Mutating a nanobody against an archaeal DUF4351 protein

The target is a DUF4351 domain-containing protein from Methanosarcinales, possibly just one domain of it: MIEDKLLKQSPLYDDLMEEGIEKGAEKSIITVLSARFGSVSARVSERIHSLRGRNSALLDELIKLAATVKDLSEFERKLDKMG

The starting binder is a nanobody, numbered sequentially along its chain: QVQLVESGGGSVQAGGSLRLSCAASGNIGDIIILGWFRQAPGKEREGVAALRVILDITYYADSVKGRFTVSLDNAKNTVYLQMNSLKPEDTALYYCAASRTPIKDDIFRAAGVNYWGQGTQVTVSA

Predicted structure:
């Protein structure tokens, strides 16, 4: 779309792309945890959400952690140490 | 924003051991990699050991594997470098380093480091 091209050239585009990447990373963490361990508590979901805007690479590290922890308690312990 | 303070350097004879410490303070919650670099006189700064904080994965330069161990005490926000079987070739200024970005192709690329300590000298005599 012509509008999409013009958006990509503006400073606003970078902000929207970063927000989309962080939202996608948050969903990925929840998806992996849910697939492996069942439902994820509201506490864990809210904690992951609060990390948006800090460091997008941090969310990517949490995706990898979600895929590798032995149980949800291990994920929660590591998540709590971040802050 | 982040301060790194090294300690534990000194002089030791070949075959000896030293333990370096690096206390991290400030806004450290988004640090992904903590590690150690070193620089011998006339040489470029090189990576020694690193730890991915969240994943708890360690990396070592080939020259120190089996002799050096990096570890993290999360309660004290302190990263350690235990150096055993020291050789004169290990003589260098050792720097604590912290990064907010994982490095896909070279964990020890100095350009990826966001924060450096001031360094602590390690001298190993024959």
């Amino acid at each position: 779309m012509i509008e999409d091209k013009l958006l990509k050239q503006s400073p606003l585009y970078d902000d929207l792309m970063e927000e989309g990447i962080e939202k996608g990373a948050e969903k990925s963490i929840i998806t992996v945890l849910s697939a492996r361990f069942g439902s994820v508590s509201a506490r864990v979901s809210e904690r992951i959400h609060s990390l948006r805007g800090r460091n997008s690479a941090l969310l990517d590290e949490l995706i990898k952690l979600a895929a590798t922890v032995k149980d949800l308690s291990e994920f929660e312990r590591k998540l709590d140490k971040m802050g | 924003q982040v301060q790194l303070v090294e300690s534990g350097g000194g002089s030791v004879q070949a075959g000896g051991s030293l333990r370096l410490s690096c206390a991290a303070s400030g806004n450290i919650g988004d640090i992904i990699i903590l590690g150690w670099f070193r620089q011998a006189p006339g040489k470029e700064r090189e990576g020694v050991a690193a730890l991915r904080v969240i994943l708890d994965i360690t990396y070592y330069a080939d020259s120190v594997k089996g002799r050096f161990t990096v570890s993290l005490d999360n309660a004290k926000n302190t990263v350690y470098l235990q150096m055993n079987s020291l050789k004169p070739e290990d003589t260098a200024l050792y720097y604590c380093a912290a990064s907010r970005t994982p490095i896909k192709d070279d964990i020890f690329r100095a350009a990826g480091v966001n924060y450096w300590g001031q360094g602590t000298q390690v001298t190993v005599s024959a």

All structures and effects on binding described here were computed, not measured.

The first step put tyrosine in place of the binder's Arg52, in CDR2, and valine in place of Pro102, in CDR3. The result was a large predicted loss. Arg52 had formed a salt bridge with the target's Glu61, though it also lay near the like-charged Lys64, and Pro102 had rested against the target's Ala57. The variant could not be placed reliably, and neither mutation could be blamed alone. The starting design remained the running best.

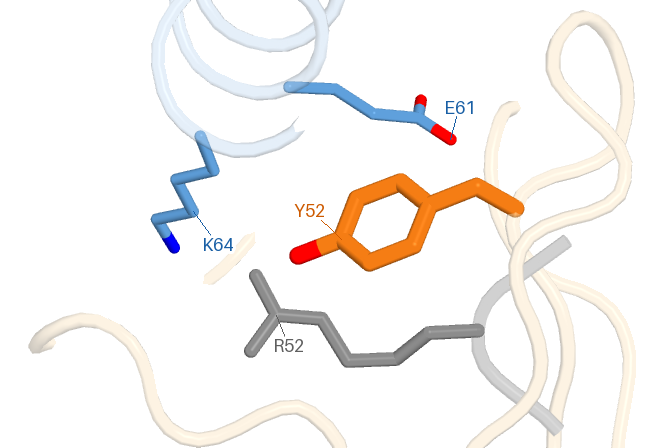
Tyrosine in place of Arg52 near the target's Glu61 and Lys64, with the old side chain gray, the new one orange and target residues blue. Throughout, dashed lines are the polar contacts of just the one model drawn; the discussion ignores those that don't recur across predictions.

Phenylalanine in place of Arg52, by itself, was also expected to hurt badly. No dependable binding arrangement emerged. A phenyl ring offers neither a charge nor a conventional hydrogen bond, so it probably left the target's Glu61 without a polar partner.

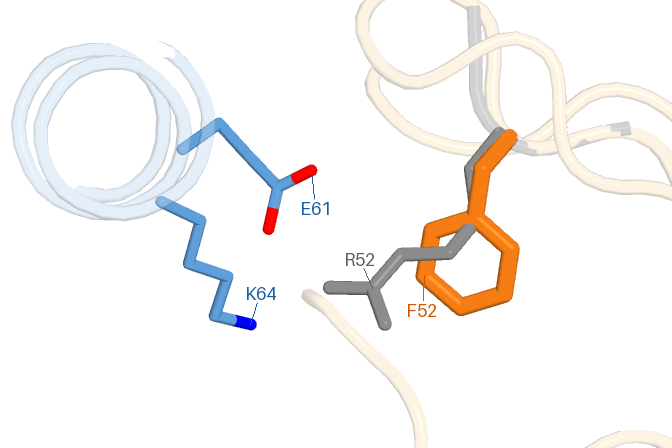
Phenylalanine in place of Arg52, with the target's Glu61 and Lys64.

With tyrosine in place of the binder's Leu55, in CDR2, predicted binding was greatly reduced. Leucine had lain against Glu61, Lys64 and Leu65 on a target helix, where it could meet both a hydrophobic side chain and the carbon stems of charged ones. The variant's position was uncertain, but a broad ring may have fitted that surface poorly.

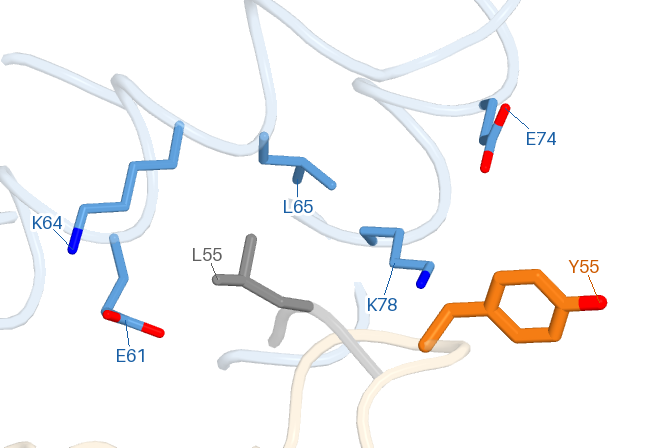
Tyrosine in place of Leu55, overlaid on the earlier pose beside the target's Glu61, Lys64 and Leu65.

Next came serine in place of Asp30, in CDR1, and arginine in place of Leu55. Together they gave a large predicted loss and no trustworthy complex. Asp30 had touched the target's Asn55 and made a backbone hydrogen bond with it. Arginine may have brought an unwelcome positive charge toward the target's Lys64, although its effect was not separated from the serine's.

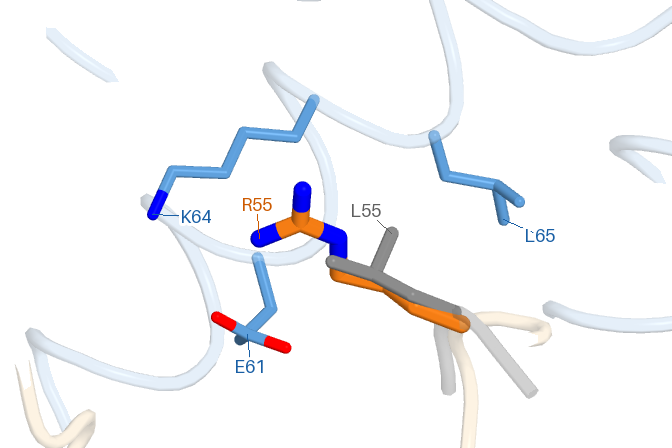
Arginine in place of Leu55, overlaid on the earlier pose beside the target's Glu61, Lys64 and Leu65.

Tyrosine in place of Arg52, paired with serine in place of Leu55, reduced predicted binding, though less severely. The pair removed the charge that met the target's Glu61 and most of the hydrocarbon that covered its Leu65. With the new arrangement unresolved, the contacts could not explain the milder loss.

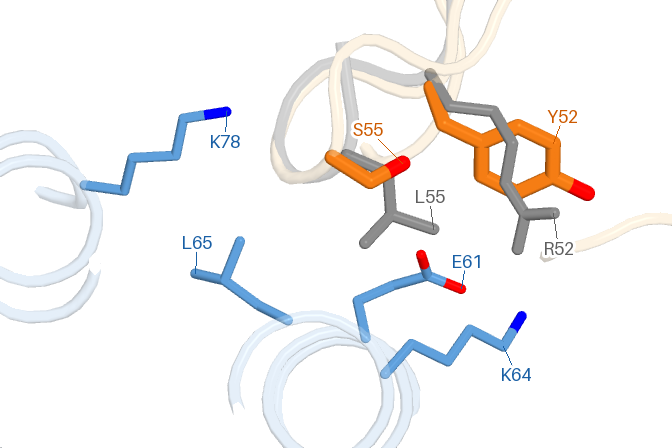
Tyrosine in place of Arg52 and serine in place of Leu55, with the target's Glu61, Lys64, Leu65 and Lys78.

Glutamate in place of Gly29, in CDR1, and histidine in place of Arg100, in CDR3, were together expected to hurt. Gly29 had only grazed the target's Arg54, Leu58 and Met82, while Arg100 had made a backbone hydrogen bond with its Asn55. Replacing glycine adds bulk and restricts the backbone, which may have mattered, but the variant's placement was too doubtful to tell.

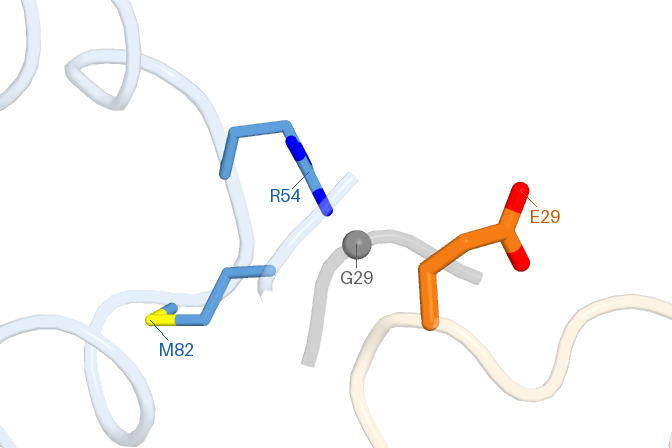
Glutamate in place of Gly29, with the target's Arg54 and Met82.

The following step put threonine in place of the binder's Ile32, in CDR1, and arginine in place of its Ile54, in CDR2. Predicted binding fell sharply. Ile32 had covered the target's Ala57, Leu58 and Glu61, and Ile54 its Leu58, Glu61 and Met82. The variant found no convincing fit, plausibly because both mutations brought polar groups to a largely hydrophobic patch.

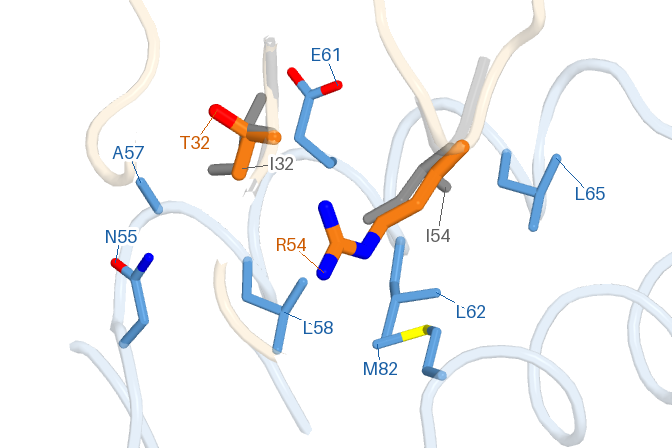
Threonine in place of Ile32 and arginine in place of Ile54, overlaid on the earlier pose near the target's Ala57, Leu58, Glu61 and Met82.

Isoleucine in place of Pro102 brought a large predicted loss, with no reliable docking. Proline's modest contact with the target's Ala57 hardly accounted for so much. Its ring also constrains the backbone, so it may have held CDR3 in a useful shape.

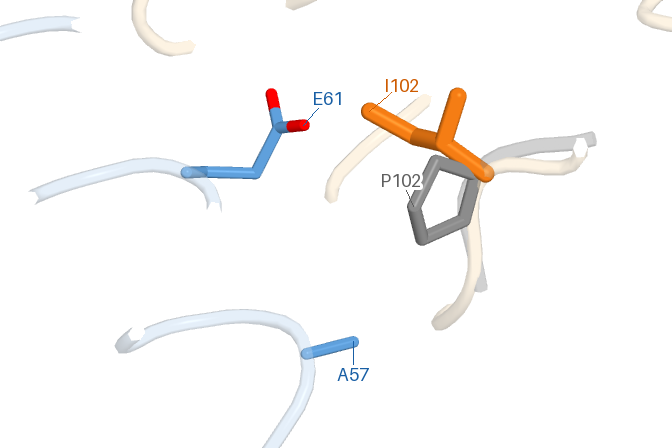
Isoleucine in place of Pro102, overlaid on the earlier pose beside the target's Ala57 and Glu61.

Arginine in place of the binder's Ile54, now alone, was expected to hurt greatly. The complex was again ill defined. Although the target's Glu61 offered a possible salt bridge, setting a charge against its Leu58 and Met82 probably cost more. The starting design was still the running best.

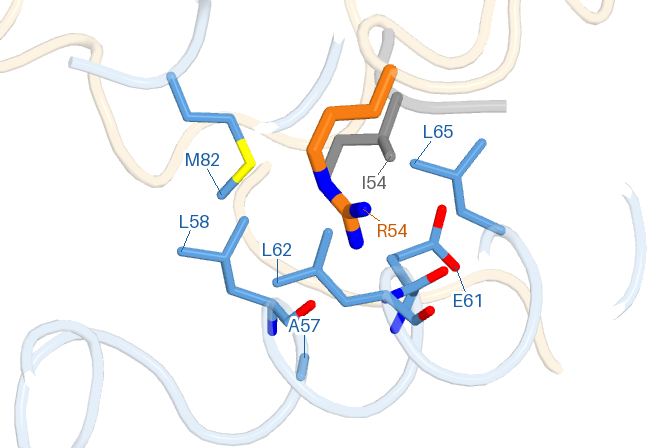
Arginine in place of Ile54, overlaid on the earlier pose near the target's Leu58, Glu61 and Met82.

Leucine in place of Ile32, together with histidine in place of Arg52, produced a large predicted gain. His52 lay against the target's Glu61 and hydrogen-bonded to it, replacing the salt bridge and shedding the close approach of like charge to Lys64. Leu32 kept the target's Ala57 and Glu61 but missed Leu58.

Elsewhere, the binder's Val53 gained a backbone hydrogen bond with the target's Lys78, and its Arg100 settled against the target's Asn55. The binder's Ile54 lost touch with Leu58 and Glu61, and its Asp56 came near the target's like-charged Glu74. This step alone could not divide the credit. Both mutations were carried forward as the running best.

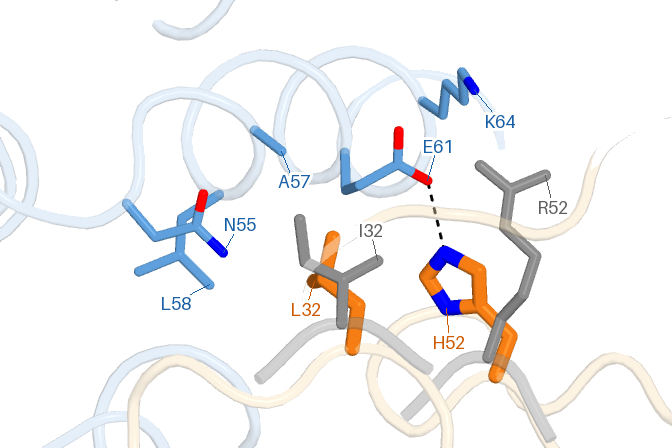
Leucine in place of Ile32 and histidine in place of Arg52, with the target's Ala57, Leu58, Glu61 and Lys64.

Glutamine in place of the new His52 greatly reduced predicted binding. It kept a hydrogen bond to the target's Glu61 but lost the ring's snug contact with it. The binder's Pro102 shifted from Glu61 to Ala57, while its Ile54 regained Glu61. A hydrogen bond alone was apparently insufficient, suggesting that histidine's shape mattered too.

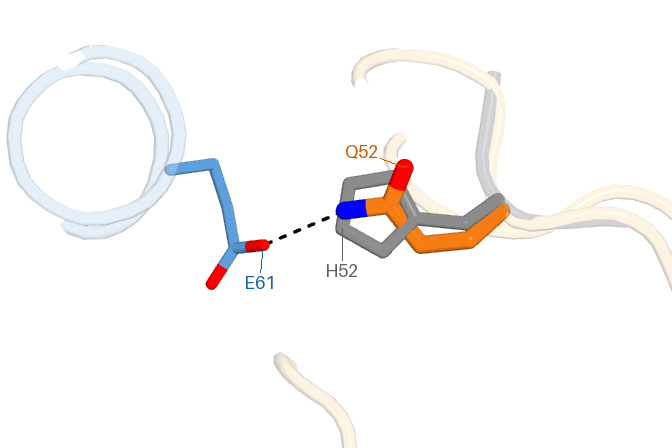
Glutamine in place of His52, with the target's Glu61.

A step combining phenylalanine in place of Leu32 with leucine in place of Asp56, in CDR2, gave a large predicted loss and an uncertain pose. Despite its proximity to the target's Glu74, Asp56 had formed a salt bridge with Lys78, which leucine could not make. Phenylalanine may also have crowded the target's Ala57 and Glu61. Either could have been responsible.

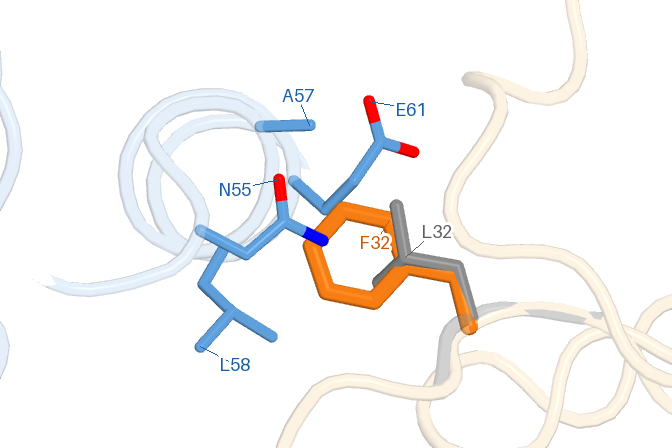
Phenylalanine in place of Leu32, overlaid on the earlier pose near the target's Ala57, Leu58 and Glu61.

Histidine in place of Asp30 and lysine in place of Leu32 were jointly expected to hurt severely. In the running best, Asp30 had a salt bridge with the target's Arg54 as well as its contacts with Asn55. The variant, which could not be positioned with confidence, gave up that negative charge and put a positive one where leucine had met the target's Ala57. Both changes were plausible causes.

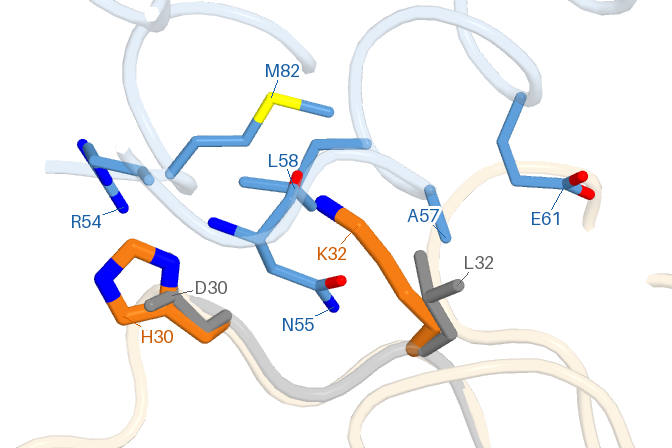
Histidine in place of Asp30 and lysine in place of Leu32, overlaid on the earlier pose near the target's Arg54, Asn55, Ala57 and Glu61.

With tyrosine in place of His52, the predicted loss was large and the binding arrangement unclear. Tyrosine has both a ring and a hydrogen-bond donor, but its hydroxyl lies farther from the backbone, perhaps too far to meet the target's Glu61 as histidine had.

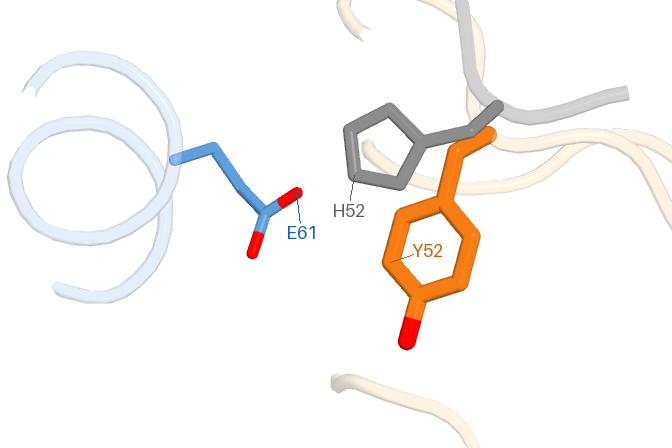
Tyrosine in place of His52, with the target's Glu61.

Lysine in place of His52 left predicted binding much reduced. It might have paired with the target's Glu61, yet no credible complex appeared. Like the original arginine, it is long and positively charged, and may have been repelled by the target's Lys64.

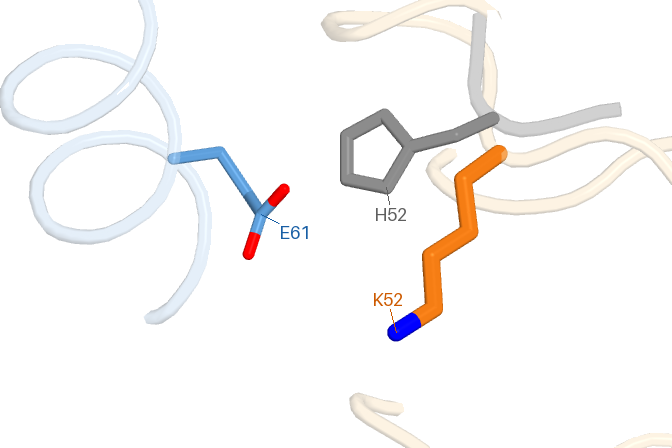
Lysine in place of His52, with the target's Glu61.

Isoleucine in place of Leu32, a return to the starting residue, improved predicted binding. It kept the target's Ala57 and Glu61 and recovered Leu58, while the binder's Ile54 regained Glu61. Branching nearer the backbone seemed to suit this surface. The design became the running best, and since His52 was now its only difference from the start, the earlier gain could be credited to histidine.

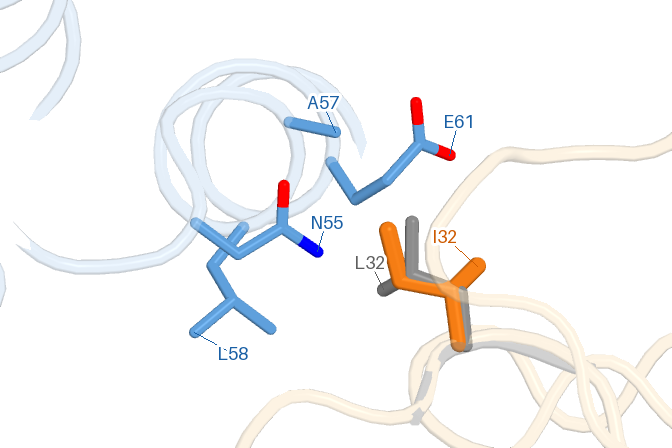
Isoleucine in place of Leu32, with the target's Ala57, Leu58 and Glu61.

Tyrosine in place of Arg100 left predicted binding essentially unchanged. The backbone hydrogen bond with the target's Asn55 survived, though the additional close contact with it disappeared. That bond probably depended little on the side chain. The running best kept arginine.

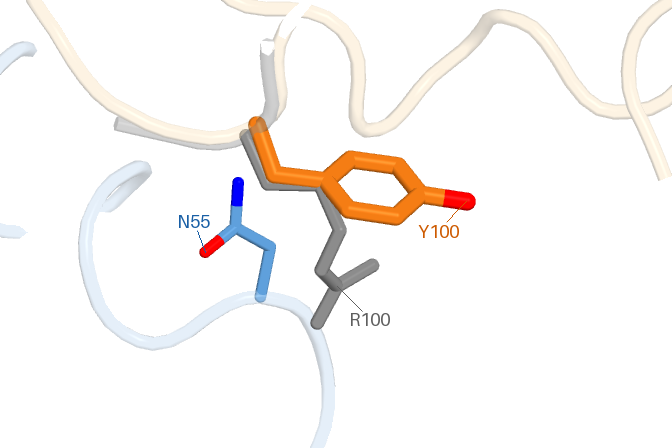
Tyrosine in place of Arg100, with the target's Asn55.

Glutamate in place of the binder's Ile54 led to a large predicted loss, without a well-defined complex. Isoleucine had nestled against the target's Glu61, Leu65 and Met82. A carboxylate there would probably lose its surrounding water and face repulsion from Glu61. As arginine had also been disfavored, the position appeared to need hydrophobic contact.

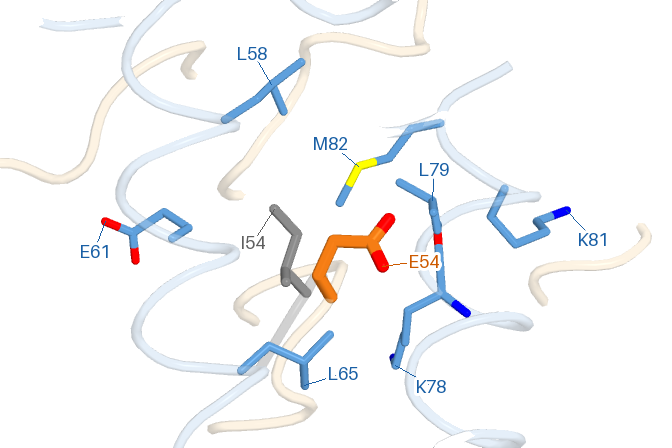
Glutamate in place of Ile54, overlaid on the earlier pose near the target's Glu61, Leu65 and Met82.

The overall best design carried only histidine in place of Arg52. Its predicted binding was greatly improved over the start, and its interface was modelled with moderate confidence: QVQLVESGGGSVQAGGSLRLSCAASGNIGDIIILGWFRQAPGKEREGVAALHVILDITYYADSVKGRFTVSLDNAKNTVYLQMNSLKPEDTALYYCAASRTPIKDDIFRAAGVNYWGQGTQVTVSA

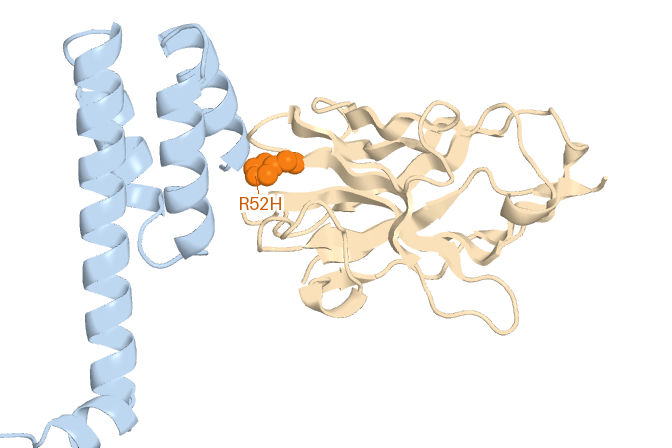
The final complex, with the target pale blue, the binder pale orange and the side chain that differs from the start as orange spheres.

For this target, the predictions favor a binder that fits closely around the helical Glu61. At binder position 52 they prefer histidine, compact and able to hydrogen-bond, over larger rings, glutamine or long positive side chains. Around it they favor aliphatic residues: Ile32 against the target's Ala57 and Leu58, Ile54 against its Leu65 and Met82, and Leu55 against its Lys64 and Leu65. Pro102 also meets the target's Glu61 and appears worth keeping.

At the edges, the model pairs the binder's Asp30 with the target's Arg54 and its Asp56 with Lys78, though neither aspartate was mutated alone. Backbone hydrogen bonds from binder positions 29, 30, 53 and 100 add support, and position 100 tolerated tyrosine. The predictions argue against either charge at binder position 54, a bulky ring at 55, and exchanging the proline at 102 for a branched side chain.